The target here is RteC, a protein from Prevotellaceae, and the binder is a nanobody, a single antibody domain that reaches its target through three loops: CDR1, CDR2 and CDR3. Every structure and every binding effect described below is computed; nothing has been measured at the bench.

Target sequence: MSNKRDLKRTINYICSDLFAECIAASLYSGEPDQENVKALLASILNIHTNYICRISHPEPGVEKKLYFKNLIKNFNKDVSEVIDQINAMQ

Starting nanobody sequence: QVQLQESGGGLVQAGGSLRLSCAASGRISGPYAMGWFRQAPGKEREFVAAISLVGVDTKYVDSVKGRFTISRDNSKNTVYLEMNSLKPEDTAVYYCGAARNILIDEDELRKSAYWGQGTQVTVSS

Co-folded model of the target and the binder:
Amino acid sequence: MSNKRDLKRTINYICSDLFAECIAASLYSGEPDQENVKALLASILNIHTNYICRISHPEPGVEKKLYFKNLIKNFNKDVSEVIDQINAMQ
Amino acid sequence: QVQLQESGGGLVQAGGSLRLSCAASGRISGPYAMGWFRQAPGKEREFVAAISLVGVDTKYVDSVKGRFTISRDNSKNTVYLEMNSLKPEDTAVYYCGAARNILIDEDELRKSAYWGQGTQVTVSS
Repeated sequence: MSNKRDLKRTINYICSDLFAECIAASLYSGEPDQENVKALLASILNIHTNYICRISHPEPGVEKKLYFKNLIKNFNKDVSEVIDQINAMQ
Repeated sequence: QVQLQESGGGLVQAGGSLRLSCAASGRISGPYAMGWFRQAPGKEREFVAAISLVGVDTKYVDSVKGRFTISRDNSKNTVYLEMNSLKPEDTAVYYCGAARNILIDEDELRKSAYWGQGTQVTVSS
């Protein structure tokens, strides 16, 4: 997706959903590690803030097509790690 | 394990239309994209279209833009490819793929997808 506004909107939806899924997973866990849950929630918020910022303020001097291709790749990697940790709570 | 089954292929005259379906069965967990690749004889598998889990992020190869539409029914884990204004060069085996690909990344989808068996689309002149 080449439209910055649509990319931001999609990332907002994904990070909101991850945050809710993390809370839900912790509630279904018998005795969740509260420090781990807090760390995971913080990671989701940091991912959200970081990637919105990178979309809004692309690094000057880097080709835009490559910049956003790498941004998408890195976002997918970071989110996949969060999803794996959410699933591990169960 | 995810299993994908394509359907809806067939023989059609140039200018015609087909609707391909891909039903996913088995366990698909987490946000993922689904998409279509195609392979003509003697050629490499080519990206056609993909759609994200949220349904708002779509991507098409330039040669099908305006003619093909991808859509998704998440309640049934099913993806559709509506193909209009078909041309002989669209002739290929069409493969459905699914991968953990939260934002569509064509290269990662190609590398990481679970693939179906394929459905033949033949467009005669």

Residues are numbered sequentially along each chain, not by an antibody scheme.

The starting design sits against a helical face of the target. CDR3 does most of the work. Its Leu103 lies among the target's Leu7, Thr10, Ile11, Ile14, Ile72 and Phe75, and its backbone hydrogen-bonds to Asn76. Ile102 sits beside it, against Ile14, Asn76 and Val79. Two salt bridges flank this greasy center: binder Arg100 with target Asp84, and binder Asp107 with target Lys69. The other loops add less, with Pro31 of CDR1 against Ile83 and Asp57 of CDR2 against Met1.

## Val54His + Ile102Val

What if CDR2 gains a polar ring while CDR3 loses a little bulk? Val54 makes no lasting contact with the target; Ile102 rests on Ile14, Asn76 and Val79. The pair outperforms the starting design in silico and becomes the reference. His54 now lies against the target's Tyr13 and Ile14 and hydrogen-bonds to Asp17, while Val102 keeps Ile14 and Val79 and adds Phe75. A polar ring near an acidic residue is a likely source of the gain, though the two edits are not separated.

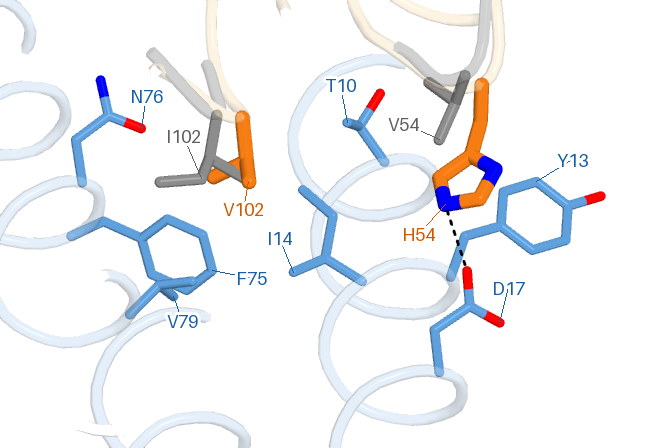
Val54His + Ile102Val, old side chains in gray and new ones in orange, with target residues including Tyr13, Ile14, Asp17 and Phe75 in blue. Each close-up shows one of several predicted models, with close polar atoms joined by dashes; a bond that most other predictions lack is treated as absent in the text.

## Gly55Phe

Next door in CDR2, Gly55 has no side chain and touches nothing on the target. Could a large aromatic ring fill that space? The calculation disfavors it, and the reference stands. Phe55 does find partners, among them the target's Tyr13, Ile14 and Ile83, but the whole pose shifts and Val56 loses Arg9 and Tyr13. The ring is probably too bulky to fit without disturbing its neighbors.

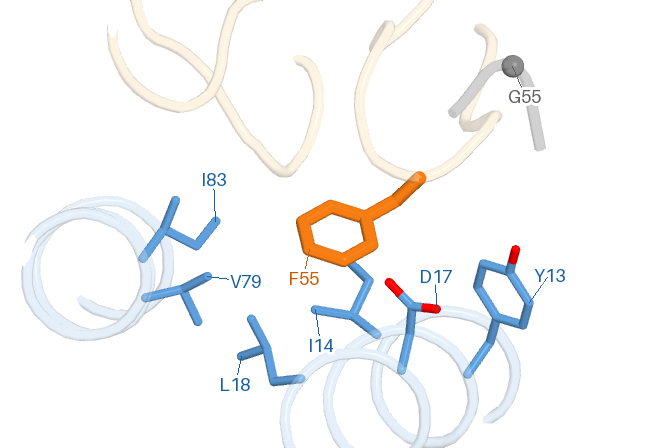
Gly55Phe, with the target's Tyr13, Ile14, Asp17, Leu18, Val79 and Ile83.

## His54Trp + Leu103Met

Can a bigger ring in CDR2 and a more flexible side chain in CDR3 improve on the reference? His54 touches Tyr13 and Ile14 and hydrogen-bonds to Asp17; Leu103 fills the greasy center. Together the edits are inferior by the score, so neither is kept. Trp54 still reaches Ile14 and Asp17, but without the hydrogen bond, and Met103 holds most of leucine's contacts while losing Ile11. Losing the polar link to Asp17 may matter, but the pair leaves the blame unassigned.

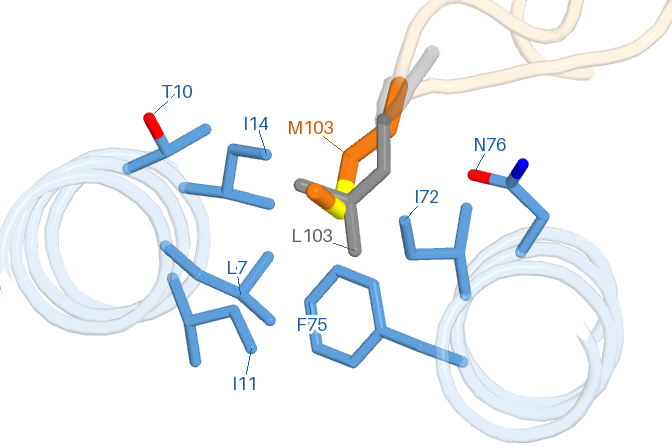
Leu103Met, with target residues including Leu7, Thr10, Ile11, Ile72 and Phe75.

## Ile28Thr + Asn101Val

Ile28, in CDR1, has no lasting contact with the target, and Asn101, in CDR3, rests against the target's Asn76. What happens when the first becomes polar and the second greasy? A predicted gain follows, and both edits join the reference. Yet the contacts hardly change: Thr28 still touches nothing, and Val101 still leans on Asn76. They don't explain the result, or say which edit earned it.

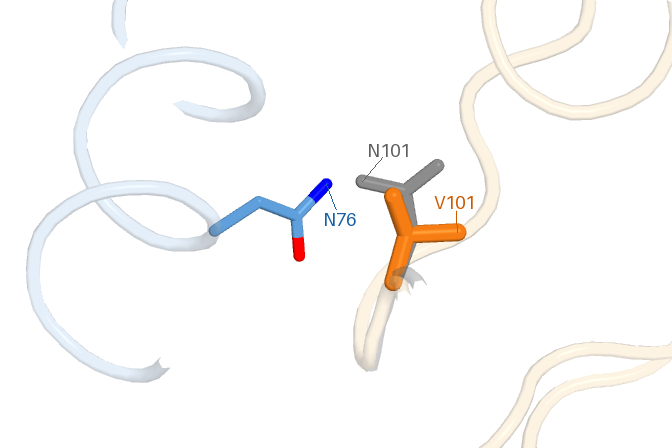
Asn101Val, with the target's Asn76.

## Asp105Gly + Asp107Tyr

Does CDR3 need both of its acidic residues here? Asp105 only grazes the target's Ile72, Lys73 and Asn76, while Asp107 forms the salt bridge with Lys69. Removing both charges brings a large predicted loss, and the reference is unchanged. The model does not settle on a trustworthy placement, so the new contacts can't be read. Tyrosine carries no negative charge to offer Lys69, which is a plausible part of the problem.

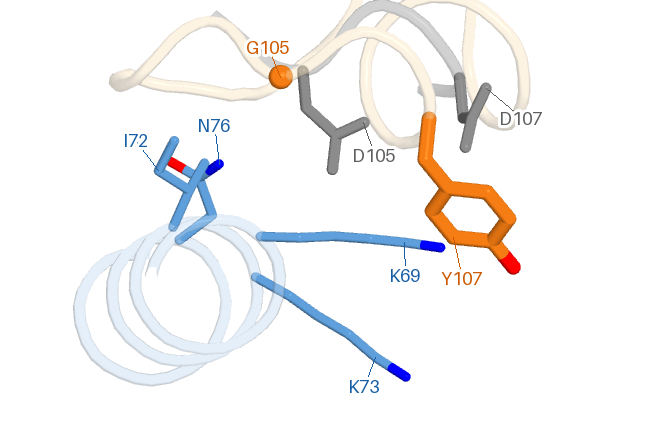
Asp105Gly + Asp107Tyr, with the target's Lys69, Ile72, Lys73 and Asn76.

## Leu103Gln + Asp105Met

What if polarity is swapped the other way, with a polar residue at the greasy center and a greasy one at the edge? Leu103 is surrounded by Leu7, Thr10, Ile11, Ile72 and Phe75, and Asp105 has only its marginal contacts. The double edit underperforms the reference by a wide margin in silico and is dropped. Again the modelled pose is too uncertain to interpret. Glutamine's polar end likely suits those oily target residues poorly, though Asp105Met may share the blame.

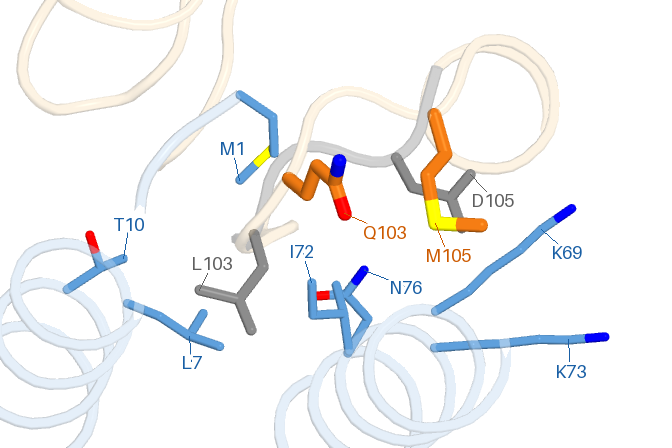
Leu103Gln + Asp105Met, with target residues including Leu7, Thr10, Ile72, Lys73 and Asn76.

## Pro31Ile

Pro31, in CDR1, now has only a marginal contact with the target's Ile83. Would a flexible, greasy isoleucine do better? It is superior by the score, and Ile31 enters the reference. Oddly, the new side chain makes no lasting contact of its own, and His54 loses its touch on Ile14. The contacts leave this gain unexplained.

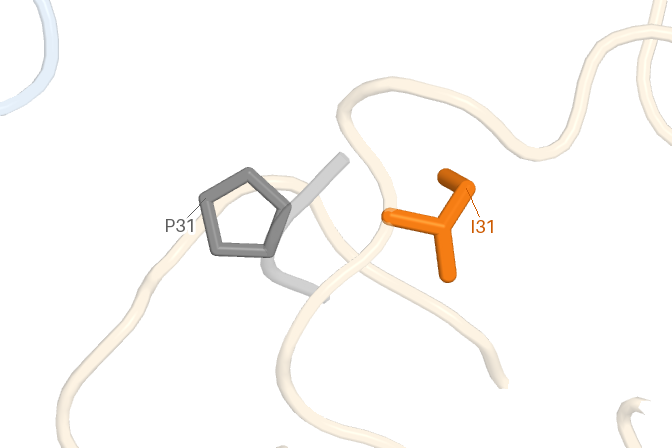
Pro31Ile, with no target residue close enough to be drawn.

## Gly55Phe, revisited

The reference has changed since phenylalanine was tried at position 55. Does the still contact-free Gly55 now have room for it? The calculation strongly disfavors the edit, and glycine remains. Phe55 reaches the target's Ile14 and Asp17, but the pose moves again: His54 leaves Tyr13, and Val56 leaves Asp6 and Arg9. As before, the ring's size seems to cost more than its contacts return.

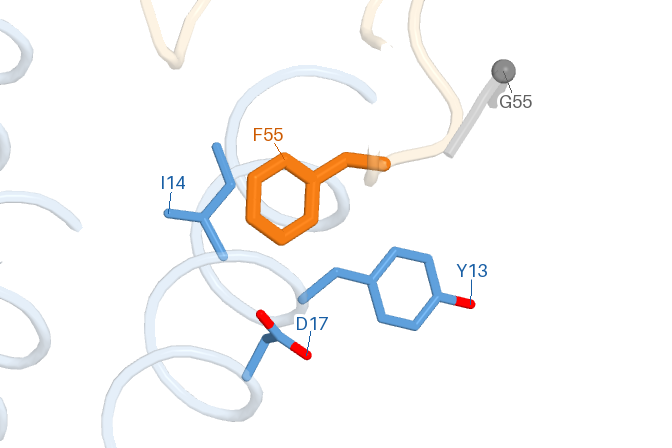
Gly55Phe on the newer reference, with the target's Tyr13, Ile14 and Asp17.

## His54Phe

Is it the ring of His54 that counts, or its polarity? In the reference it sits against Tyr13 and hydrogen-bonds to Asp17, and phenylalanine keeps a ring but drops the polar atoms. The result is far inferior by the score, so His54 stays. Phe54 touches both Tyr13 and Ile14, yet has no hydrogen bond to Asp17. With a single edit the inference is cleaner: an aromatic ring alone does not appear to be enough.

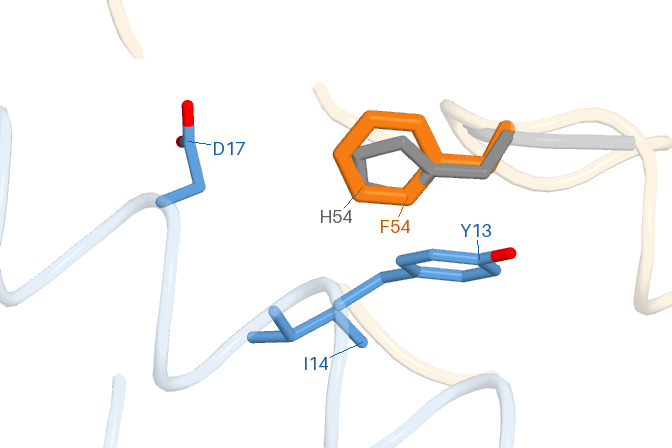
His54Phe, with the target's Tyr13, Ile14 and Asp17.

## Asp57Asn + Leu103Ser

Asp57, in CDR2, hydrogen-bonds to the target's Ser2, and Leu103 still fills the center. Can the first lose its charge and the second most of its bulk? The pair suffers a large predicted loss, and the reference is kept. No reliable placement emerges, so contacts are unknown. Serine is small and polar, a likely mismatch for a greasy pocket, but Asp57Asn is not tested separately.

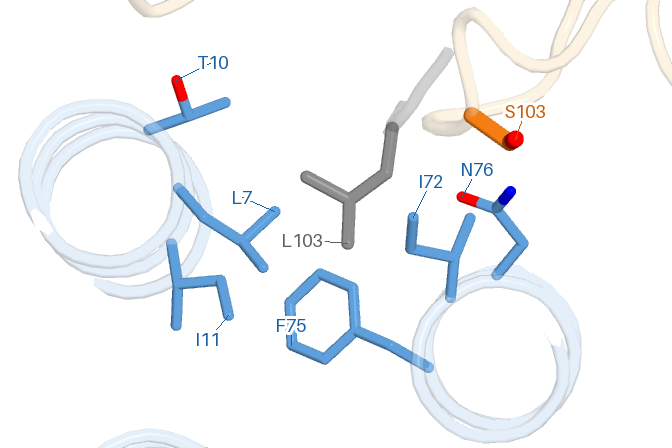
Leu103Ser, with target residues including Leu7, Ile11, Ile72 and Phe75.

## Asp57Phe

How does position 57 take a large aromatic in place of the aspartate that bonds to Ser2? Badly, by the calculation, which ranks the edit far below the reference. Phe57 lies against the target's Ser2 and Leu7, but the hydrogen bond is gone. A bulky, nonpolar ring probably suits this spot less well than a compact polar side chain.

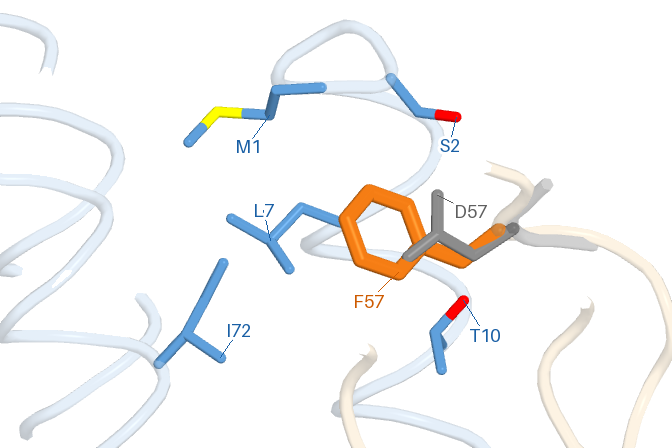
Asp57Phe, with the target's Met1, Ser2, Leu7, Thr10 and Ile72.

## Val56Arg + Asp105Glu

Val56, in CDR2, nestles against the target's Asp6, Arg9 and Tyr13; Asp105 barely reaches its neighbors. Can a long positive side chain and a slightly longer acid replace them? The combination underperforms heavily in silico, and neither edit is carried forward. Arg56 ends up close to the target's Arg9, Glu105 has no lasting contact, and His54 loses its bond to Asp17. Two like charges side by side offer a plausible reason, with the second edit's share unknown.

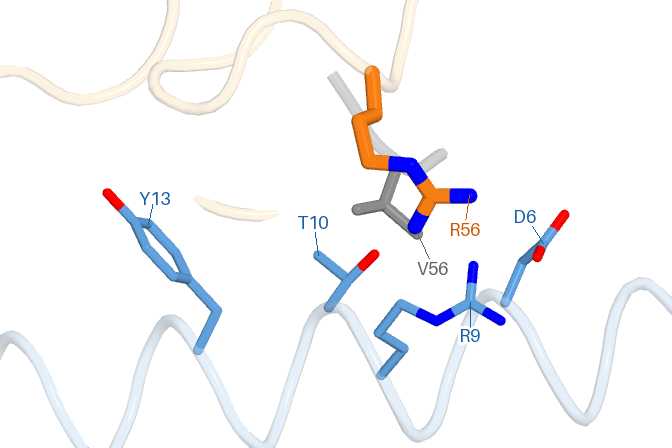
Val56Arg, with the target's Asp6, Arg9, Thr10 and Tyr13.

## Gly30Ser

Gly30, in CDR1, is away from the target. Can a small polar side chain there make any difference? It brings a predicted gain, and Ser30 joins the reference. Ser30 touches nothing on the target either. Elsewhere Arg100 gains contact with Ile83 while Val101 loses Asn76, a mixed picture that gives no clear explanation.

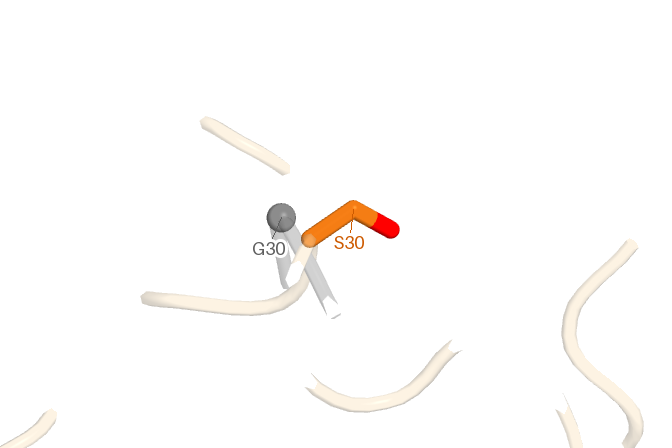
Gly30Ser, with no target residue close enough to be drawn.

## Ser52Gly

Ser52, in CDR2, just grazes the target's Thr10. Is so slight a side chain dispensable? The edit is inferior by the score, and serine stays. Gly52 touches nothing, and while His54 gains Ile14, Val56 loses Asp6 and Arg100 loses Ile83. Glycine tends to loosen a loop, which might explain the scattered changes.

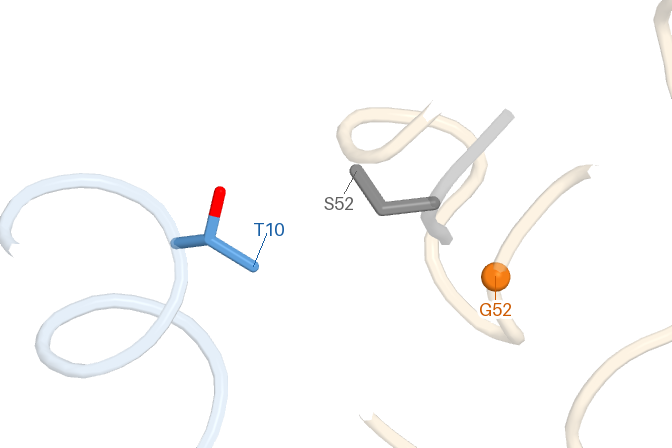
Ser52Gly, with the target's Thr10.

## His54Leu

Could a purely greasy, ringless side chain take over from His54, with its contact to Tyr13 and hydrogen bond to Asp17? The calculation disfavors it strongly, leaving the reference intact. Leu54 meets Tyr13 and Ile14, but has no bond to Asp17, and Arg100 loses its bond to the backbone of Ser80. Once more, added greasy contact seems unable to replace the polar link.

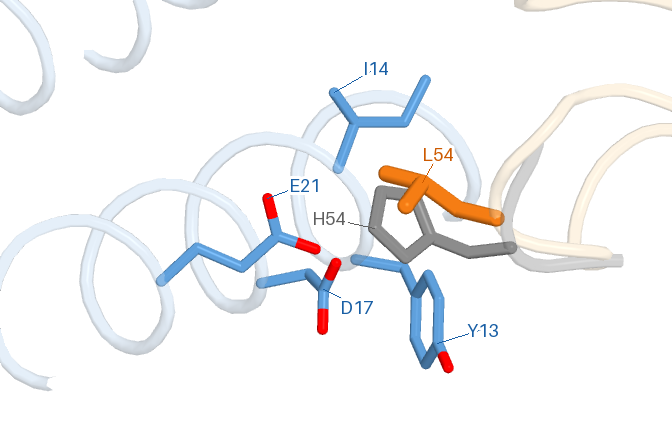
His54Leu, with the target's Tyr13, Ile14, Asp17 and Glu21.

## Gly55Phe + Val56Arg

What if the two neighbors change together, the contact-free Gly55 to a ring and Val56, set against Asp6, Arg9 and Tyr13, to a positive charge? A large predicted loss results, and both originals remain. Phe55 touches Ile14 and Asp17, Arg56 holds onto nothing, and the pose shifts, costing His54 both Tyr13 and Asp17. Bulk and positive charge both look unwelcome here, but their effects can't be divided.

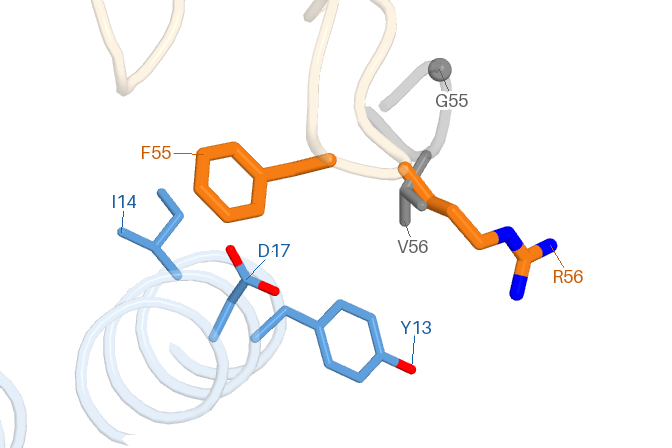
Gly55Phe + Val56Arg, with the target's Tyr13, Ile14 and Asp17.

## Asp57Asn + Leu103Tyr

Asp57 bonds to Ser2, and Leu103 sits in its greasy pocket. Does asparagine work beside a large tyrosine? The pair lands far below the reference in silico and is set aside. Asn57 only brushes Thr10, while Tyr103 keeps Leu7, Thr10 and Ile72 but loses Ile11 and Phe75. Tyrosine is probably too large or too polar to fill the pocket as leucine does, though Asn57 may contribute.

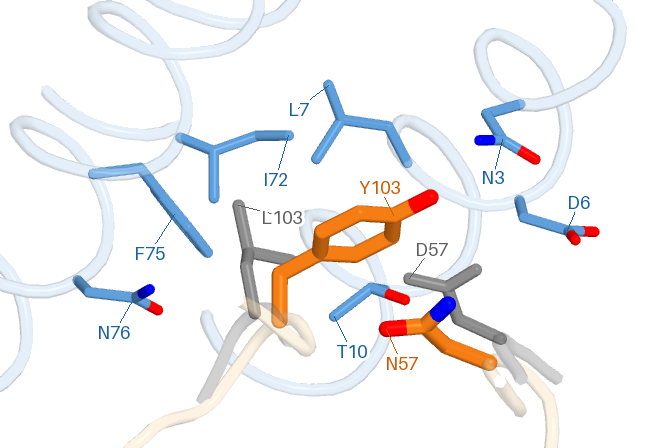
Asp57Asn + Leu103Tyr, with target residues including Asp6, Leu7, Thr10, Ile11's neighbor Ile72, and Phe75.

## Asp57Asn + Val102Phe

Now asparagine at 57 comes with a ring at 102 instead, where Val102 touches Ile14, Phe75, Asn76 and Val79. Does this pairing fare differently? It does: the calculation favors it over the reference, and both edits are kept. Asn57 gives up Ser2 but settles against Thr10. Phe102 keeps all of valine's contacts and extends to Ser80 and Ile83. The larger greasy surface is a likely contributor, although the edits were not separated.

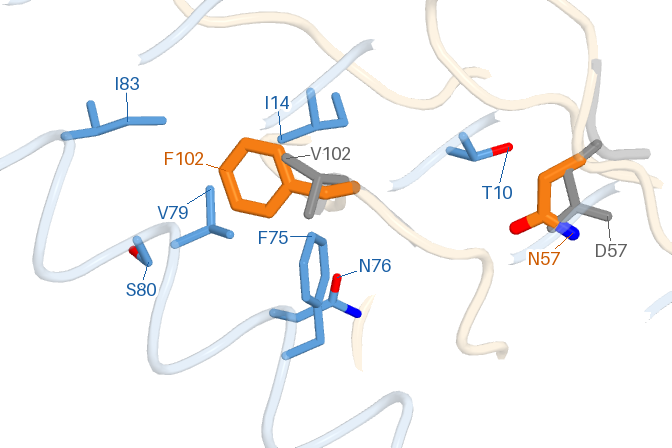
Asp57Asn + Val102Phe, with target residues including Thr10, Ile14, Phe75, Val79 and Ile83.

## The best design and what this target wants

This last reference is the best design overall, and its predicted advantage over the starting nanobody is large. It carries Ile28Thr, Gly30Ser, Pro31Ile, Val54His, Asp57Asn, Asn101Val and Ile102Phe.

Final nanobody sequence: QVQLQESGGGLVQAGGSLRLSCAASGRTSSIYAMGWFRQAPGKEREFVAAISLHGVNTKYVDSVKGRFTISRDNSKNTVYLEMNSLKPEDTAVYYCGAARVFLIDEDELRKSAYWGQGTQVTVSS

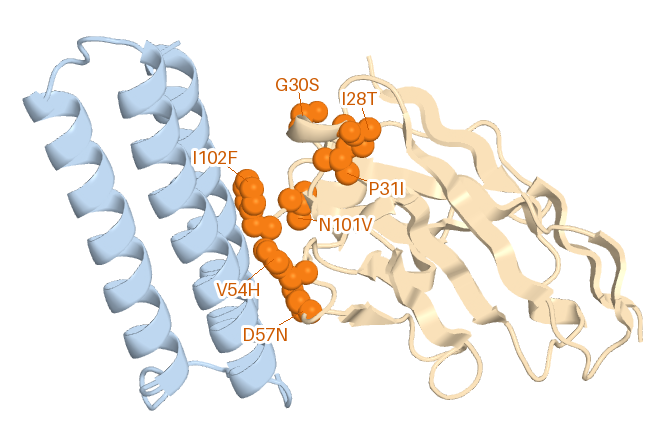
The whole final complex, with the target in pale blue, the binder in pale orange, and the side chains that differ from the start as orange spheres.

The predictions favor a greasy center in CDR3. Leucine at 103 suits the pocket around Leu7, Ile11, Ile72 and Phe75; methionine, glutamine, serine and tyrosine all rank lower, though each was tried alongside another edit. Position 102 welcomes a greasy side chain, with phenylalanine covering the most target surface.

Charge matters around that center. Arg100 pairs with Asp84 and Asp107 with Lys69, so keeping both is sensible, even if Arg100 was never changed and Asp107 only together with Asp105.

In CDR2, position 54 wants histidine, which can both touch Tyr13 and hydrogen-bond to Asp17; tryptophan, phenylalanine and leucine lose that bond. Position 55 should stay glycine, since phenylalanine shifts the pose each time. A compact greasy valine fits at 56, where arginine meets the target's own Arg9 or finds no hold. Position 57 seems to prefer something small and polar: asparagine works beside Phe102, and phenylalanine does not work. Ser52 is best left alone.

CDR1 is a reminder of what contacts can't tell us. Ser30 and Ile31 are each predicted to help without touching the target, so they are worth keeping, but not worth turning into a rule.